Mutating a helical minibinder against a DUF551 domain-containing protein

The target is a DUF551 domain-containing protein, and the sequence used here may be just one domain of it. The binding site is made mostly of loops, where aromatic side chains sit among many acidic ones. All structures and binding changes below come from computer prediction, not lab measurement.

Target sequence: MINRIKLEHILEYARQQRHIGQHCKIPPGDMVEIMEIAMRKAGNSPVTPDGWISCSERMPEKYDFDIWVFSPSRGVLDGLQWDGSMFTDDEYQFVIHDATHWMRKVYPAAPQQDGE

Starting binder, 77 residues: SEEIEEIVESLDEKEFERFARRLKRQLAGKGPKAAFVLENIIKVGKDAIEAKSPKDRRRYQRSLRKLMGRGQRMANQ

The two are predicted to dock like this:
């Protein structure tokens, strides 16, 4: 089993190789263990599989309306922004006090125009 | 209005402060909702004036334009 010390060493090595633009040479067994750990942590992340982000983890960028906001009392809400202190609409007509999660809206990529 | 659009496009601090002072007078005595809107106009305006990037500035300007408009509509009622 790969331990924290070895993980930190591999990370430092990988950062150095990225800085100089080189590929990393990591033994396949270590790479499999790292990927298995990453897959488990992705399942245990504060971000749900659906892409919801916990407000206790981080908040969205200020004044961005391209988000869904989840309120336990009201459900999934549109038309809201985070202004640095509150979730509210663009005219400050109402404030959501119990928001627990948010996520960025995802828009489909434009169709590829070239035949290649 | 034309004035709001000009202030939002320029983000001139003196012009914004003059607008905010006038709006404060116009909203005096119009209740806690009006006071709340004014307070947040000032907050959003400061953020827009101090924005670090063009992307952030455009986003903040959109929010500021809407909120200044509401403040003026409340003053005109």
């Amino acid at each position: 089993m790969i331990n924290r010390i070895k993980l930190e060493h591999i990370l430092e090595y990988a950062r150095q190789q990225r800085h100089i633009g080189q590929h990393c040479k990591i033994p396949p067994g270590d790479m499999v263990e790292i990927m298995e750990i990453a897959m488990r942590k992705a399942g245990n992340s504060p971000v749900t599989p659906d892409g919801w982000i916990s407000c206790s983890e981080r908040m969205p960028e200020k004044y961005d309306f391209d988000i869904w906001v989840f309120s336990p009392s009201r459900g999934v809400l549109d038309g809201l922004q985070w202004d640095g202190s509150m979730f509210t609409d663009d005219e400050y007509q109402f404030v959501i006090h119990d928001a627990t999660h948010w996520m960025r809206k995802v828009y489909p990529a434009a169709p590829q125009q070239d035949g290649e | 209005s034309e004035e709001i659009e000009e202030i939002v496009e320029s983000l001139d601090e003196k012009e914004f402060e003059r607008f905010a002072r006038r709006l404060k007078r116009q909203l005096a005595g119009k209740g806690p909702k009006a006071a709340f809107v004014l307070e947040n106009i000032i907050k959003v305006g400061k953020d827009a004036i101090e924005a670090k990037s063009p992307k952030d500035r455009r986003r903040y300007q959109r929010s500021l334009r809407k909120l200044m408009g509401r403040g003026q509509r409340m003053a005109n009622q």

The binder docks through helices 3 and 4. Its Phe36, Asn40, Val44 and Leu67 gather around target Tyr92, while its Val44, Asp47, Arg59, Tyr60 and Ser63 surround target Tyr63. Salt bridges run from binder Lys43, Asp47, Arg59 and Arg73 to target Asp83, Lys62, Glu61 and Glu91, respectively. Each candidate is made from the best design so far and compared with it.

1. Swap in Ala28Lys and the binder is predicted to bind about as well as the starting design. Position 28 sits in a binder loop, and neither alanine nor lysine makes lasting contact with the target. The added positive charge seems too remote to profit from the acidic site, and the mutation is not kept.

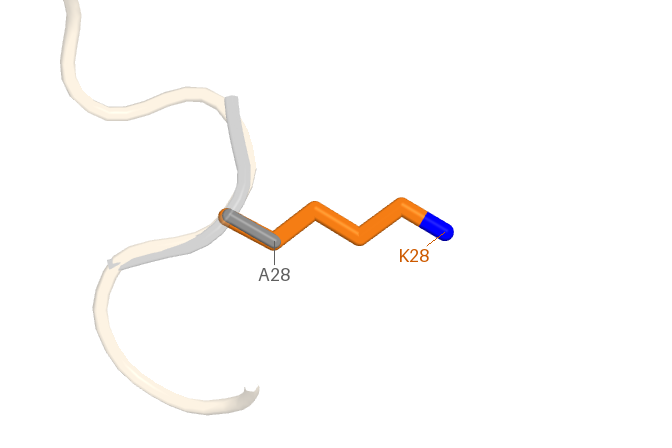
Ala28Lys, with the old side chain in gray and the new one in orange; target residues, blue in these close-ups, are too distant to appear here. Dashes in these pictures mark polar contacts in a single prediction; the description keeps to bonds found in a majority of the models.

2. Following Asp56Leu, the binder is expected to bind the target more weakly. Asp56, on helix 4, lies near target Glu61, so removing its charge might be expected to relieve repulsion. Instead, the leucine variant cannot be placed reliably on the target. The contacts don't explain why, and Asp56 stays.

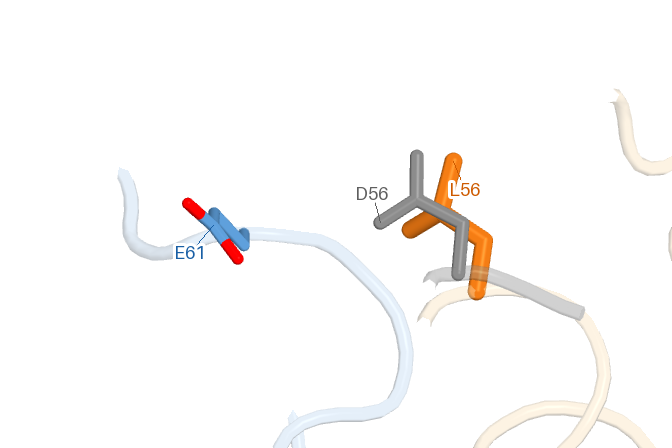
Asp56Leu beside target Glu61.

3. If Leu67Met is made, predicted binding is poorer. Leu67, on helix 4, rests against target Glu91 and Tyr92, and with methionine the docking becomes uncertain. Both residues are hydrophobic, but the branched, less flexible leucine may fit this surface better. Leucine is retained.

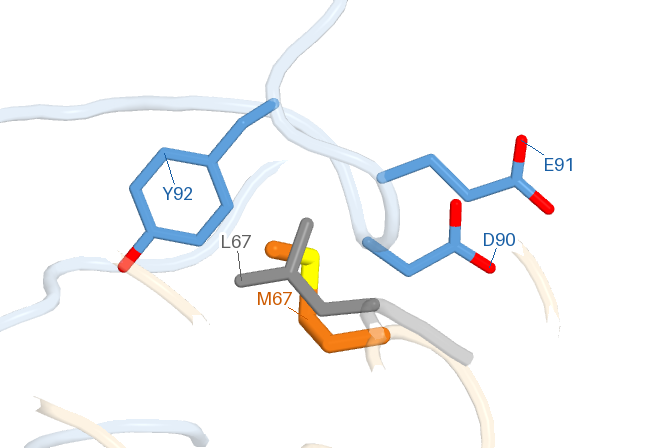
Leu67Met with target Asp90, Glu91 and Tyr92.

4. So here's the deal with the Tyr60Lys variant: it is predicted to bind worse. Tyr60, on helix 4, lies against target Lys62 and Tyr63, whereas the lysine variant has no well-defined binding mode. Placing a positive charge next to target Lys62 could be the problem. The mutation is dropped.

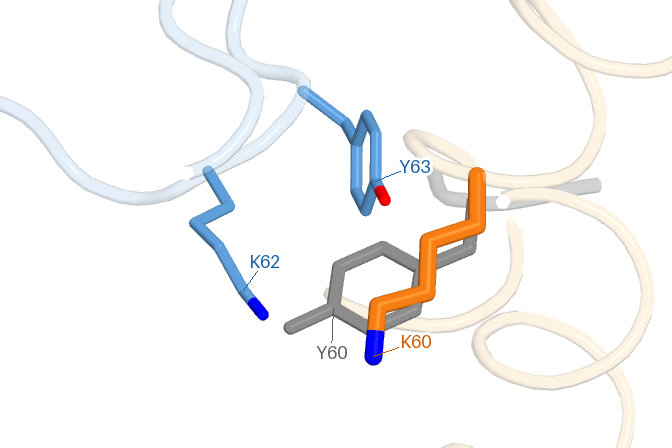
Tyr60Lys with target Lys62 and Tyr63.

5. Swap in Val44Phe and you end up with a much weaker binder in the prediction. Val44, on helix 3, touches both target Tyr63 and Tyr92. A phenyl ring probably needs more room than these tyrosines leave, which would explain why no convincing complex emerges. Valine stays.

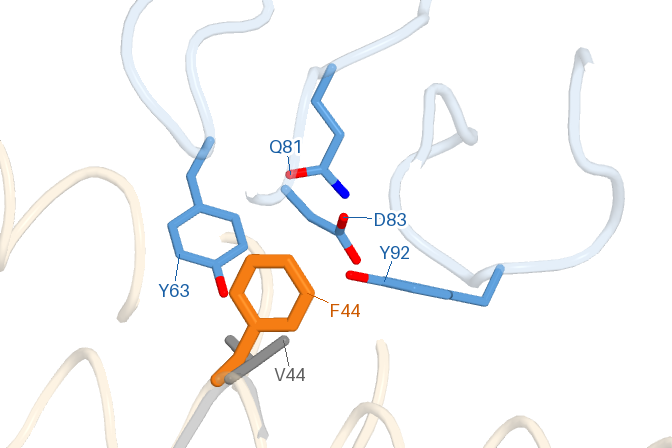
Val44Phe overlaid on the earlier design's pose, with target Tyr63, Gln81, Asp83 and Tyr92.

6. Following Ser63Asp, modelled binding is far weaker. Binder Ser63, on helix 4, sits against target Tyr63 and hydrogen-bonds to target Gln81. With aspartate, the binder's placement is unresolved. Partly burying a carboxylate beside an aromatic ring, on an already acidic surface, is likely to be costly, and the mutation is discarded.

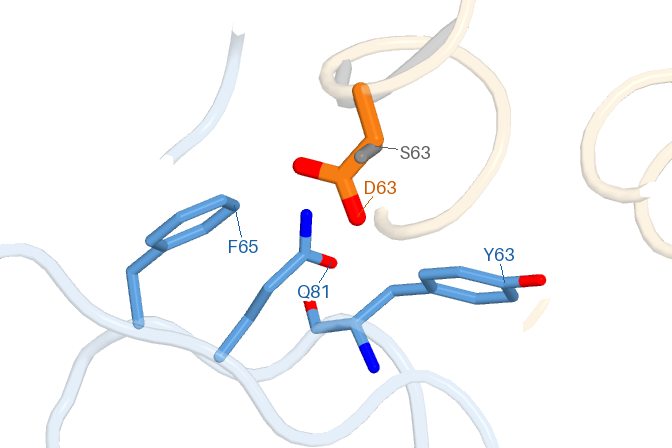
Ser63Asp overlaid on the earlier design's pose, with target Tyr63, Phe65 and Gln81.

7. If Val44Tyr is made, binding is expected to be much poorer. Valine's packing against target Tyr63 and Tyr92 again gives way to an uncertain complex. Adding a hydroxyl does not rescue the ring, which supports the idea that this helix 3 position has a size limit. Val44 is kept.

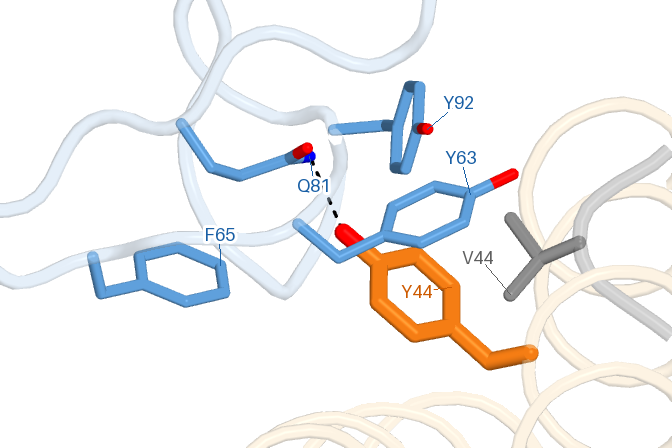
Val44Tyr among target Tyr63, Phe65, Gln81 and Tyr92.

8. Here's the deal with Phe36Met: computed binding is worse. Phe36, on helix 3, covers a hydrophobic patch formed by target Met86, Tyr92 and Val95. Methionine keeps the nonpolar character but yields no dependable docking, so the broad, rigid face of the ring probably matters. Phenylalanine remains.

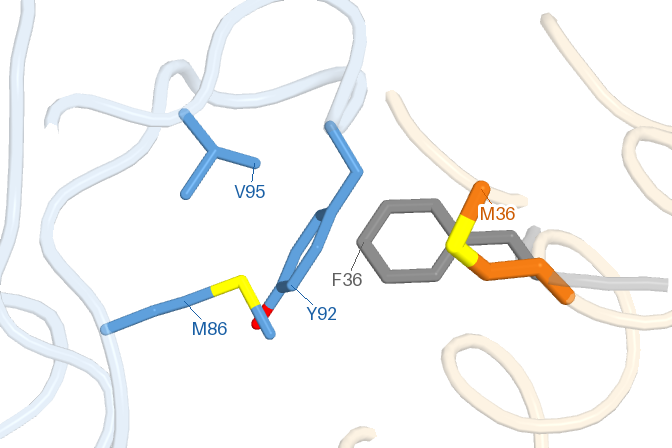
Phe36Met with target Met86, Tyr92 and Val95.

9. Swap in Arg59Glu and predicted binding ends up far weaker. From helix 4, Arg59 forms a salt bridge with target Glu61, hydrogen-bonds to the backbone of target Lys62, and lies along target Tyr63 and Asp64. Glutamate would presumably repel this acidic loop, and the variant finds no clear position on the target. It is set aside.

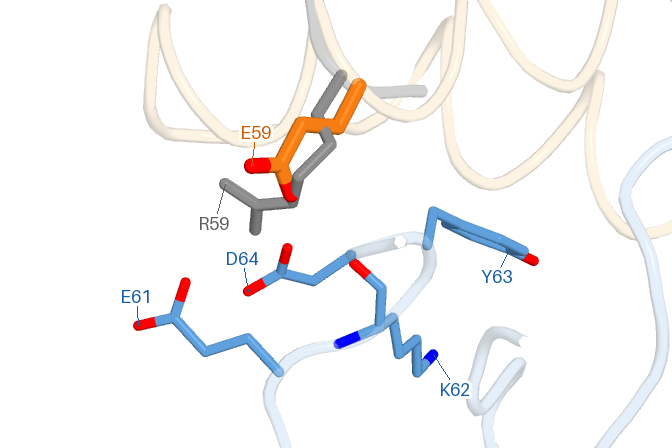
Arg59Glu overlaid on the earlier design's pose, with target Glu61, Lys62, Tyr63 and Asp64.

10. Following Lys43Arg, the binder is predicted to bind more weakly. Lys43, on helix 3, pairs with target Asp83 and hydrogen-bonds to target Ser85. Arginine keeps the salt bridge but trades the Ser85 bond for one to the Asp83 backbone. Charge alone is apparently not enough, and lysine's compact tip may suit this loop better. Lysine stays.

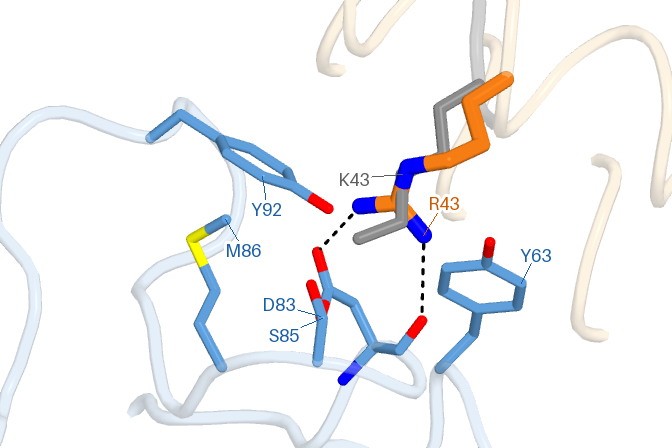
Lys43Arg with target Tyr63, Asp83, Ser85, Met86 and Tyr92.

11. If Arg70Leu is made, expected binding is poorer. Arg70, on helix 4, hydrogen-bonds to the backbone of target Glu91 and leans on both that residue and target Gln93. Leucine keeps only the packing against Glu91. The shorter reach and missing hydrogen bond plausibly account for the loss, and arginine is retained.

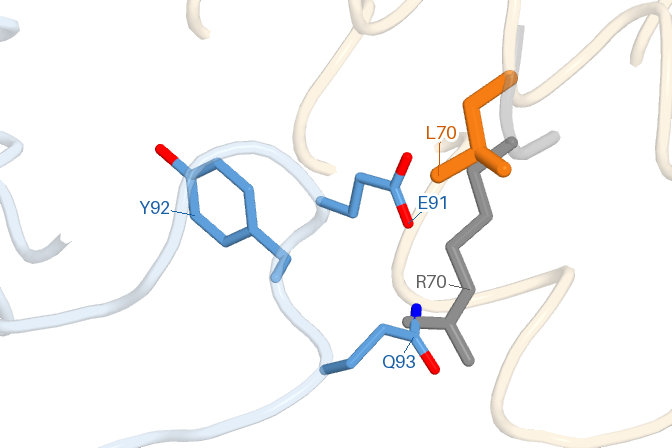
Arg70Leu with target Glu91, Tyr92 and Gln93.

12. With the Arg59Met variant, the prediction is much worse binding. Methionine could in principle mimic arginine's packing along target Tyr63 and Asp64, but it cannot replace the salt bridge or the backbone hydrogen bond, and the complex is poorly defined. Since a neutral replacement also fares badly, arginine's charged end itself appears important. The starting binder is still the best design so far.

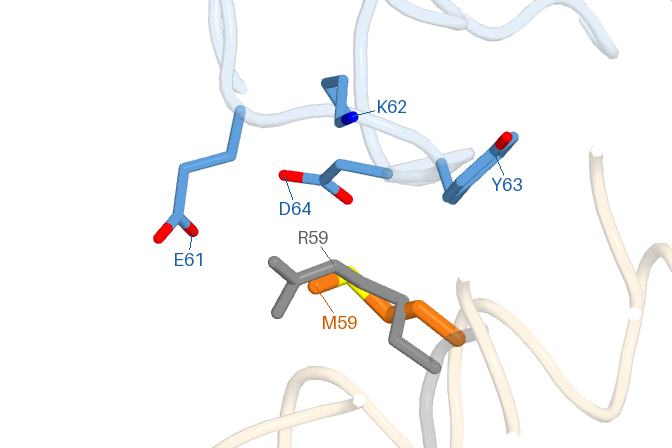
Arg59Met with target Glu61, Lys62, Tyr63 and Asp64.

13. Swap in Ser63Val and you end up with a stronger binder in the prediction. Valine gives up serine's hydrogen bond to target Gln81, stays against target Tyr63 and also reaches target Phe65. Taken with the aspartate result, this suggests that the aromatic surroundings prefer a small hydrophobic group to a polar or charged one. Ser63Val is carried forward in the new best design so far.

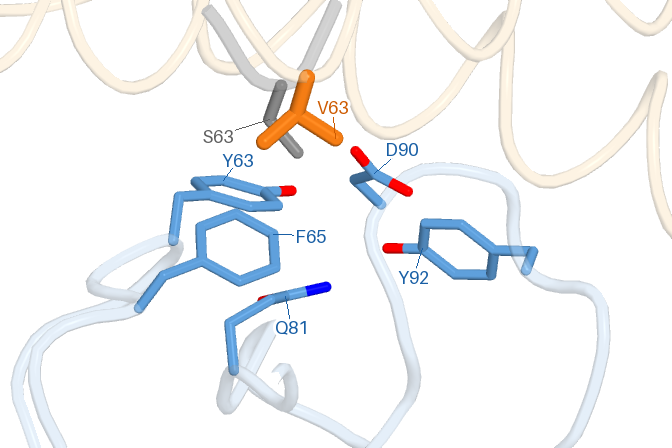
Ser63Val with target Tyr63, Phe65, Gln81, Asp90 and Tyr92.

14. Following Asp56Leu, now on top of Ser63Val, modelled binding is weaker. The like-charge pairing with target Glu61 disappears, but leucine makes no lasting target contact in its place. Meanwhile, binder Arg59 gains a salt bridge with target Asp64, comes near the positive target Arg104 and loses its bond to the target Lys62 backbone. These mixed changes give no clear cause, and the mutation is dropped.

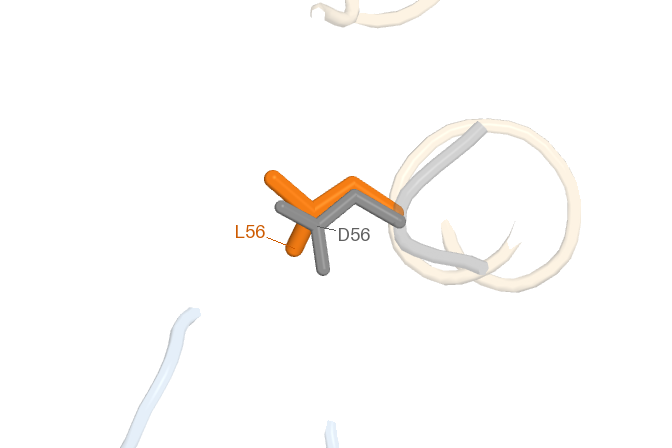
Asp56Leu, with no target residue near enough to be shown.

15. If Ala28Lys is added to the Ser63Val design, binding is expected to be comparable. This binder loop position again has no persistent contact with the target before or after the mutation, which fits the neutral result. The best design so far is unchanged.

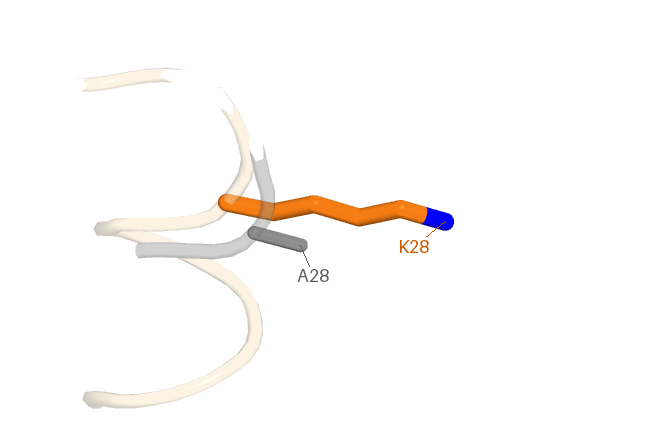
Ala28Lys, with no target residue within drawing range.

16. So here's the deal with Tyr60Ala: it is predicted to bind far better than Ser63Val alone. In this background, binder Tyr60 touches only target Tyr63, and alanine preserves that contact. Binder Lys55 gains a salt bridge with target Glu61. Binder Arg59 gains one with target Asp64, while approaching target Arg104 and losing its bond to the target Lys62 backbone. The same Arg59 changes accompany weaker predicted binding in candidate 14, so they are unlikely to explain the gain alone. Removing the bulky ring may let helix 4 settle against the acidic loop in a way that a long, charged lysine would not, although lysine was tested only without Ser63Val. Tyr60Ala is kept.

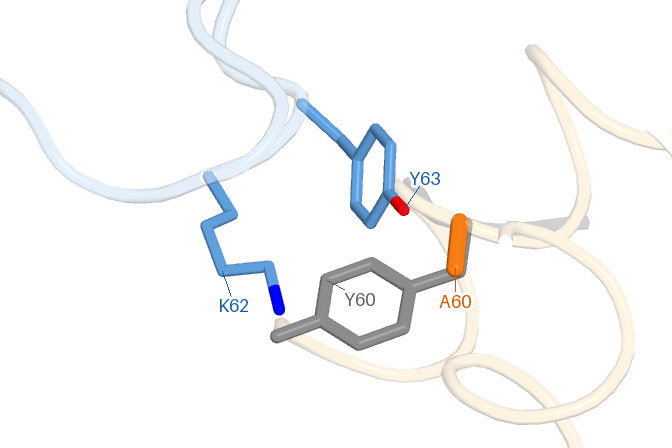
Tyr60Ala with target Lys62 and Tyr63.

The best design overall is Tyr60Ala/Ser63Val. It is predicted to bind far better than the starting binder, and its interface is modelled with confidence.

Final sequence: SEEIEEIVESLDEKEFERFARRLKRQLAGKGPKAAFVLENIIKVGKDAIEAKSPKDRRRAQRVLRKLMGRGQRMANQ

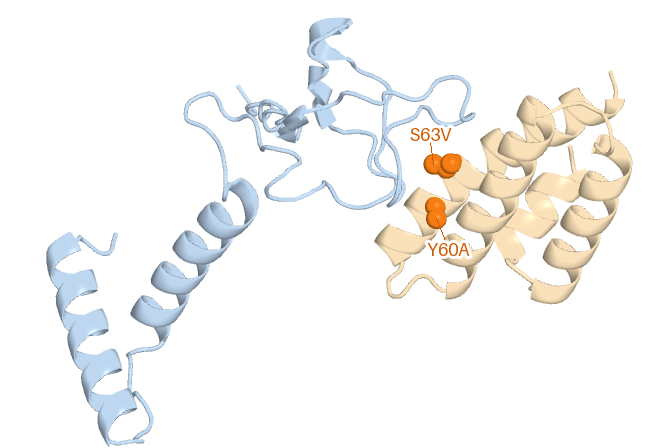
The final complex, with the target in pale blue, the binder in pale orange and the Tyr60Ala/Ser63Val side chains as orange spheres.

So what does this target want? At the center, the predictions favor closely fitted hydrophobic side chains against target Tyr63, Phe65 and Tyr92. On the binder, that means an aromatic ring at 36, leucine at 67 and compact valines at 44 and 63, plus a small alanine at 60, at least alongside Val63.

Around that core, they favor positive side chains that can also hydrogen-bond to the acidic loops: binder Lys43 facing target Asp83 and Ser85, binder Arg59 facing target Glu61 and Asp64, and binder Arg70 reaching the backbone of target Glu91 and Tyr92. Binder Asn40, Asp47, Lys55, Arg62, Lys66 and Arg73 also contact the target in the final model, but no mutation tests their importance.

As for what to avoid in the binder, the predictions weigh most heavily against aromatic rings at 44, aspartate at 63 and the loss of Arg59. They also disfavor leucine at 56 or 70, lysine at 60, and even the conservative-looking Phe36Met, Lys43Arg and Leu67Met, which suggests that side-chain shape matters here along with charge and hydrophobicity.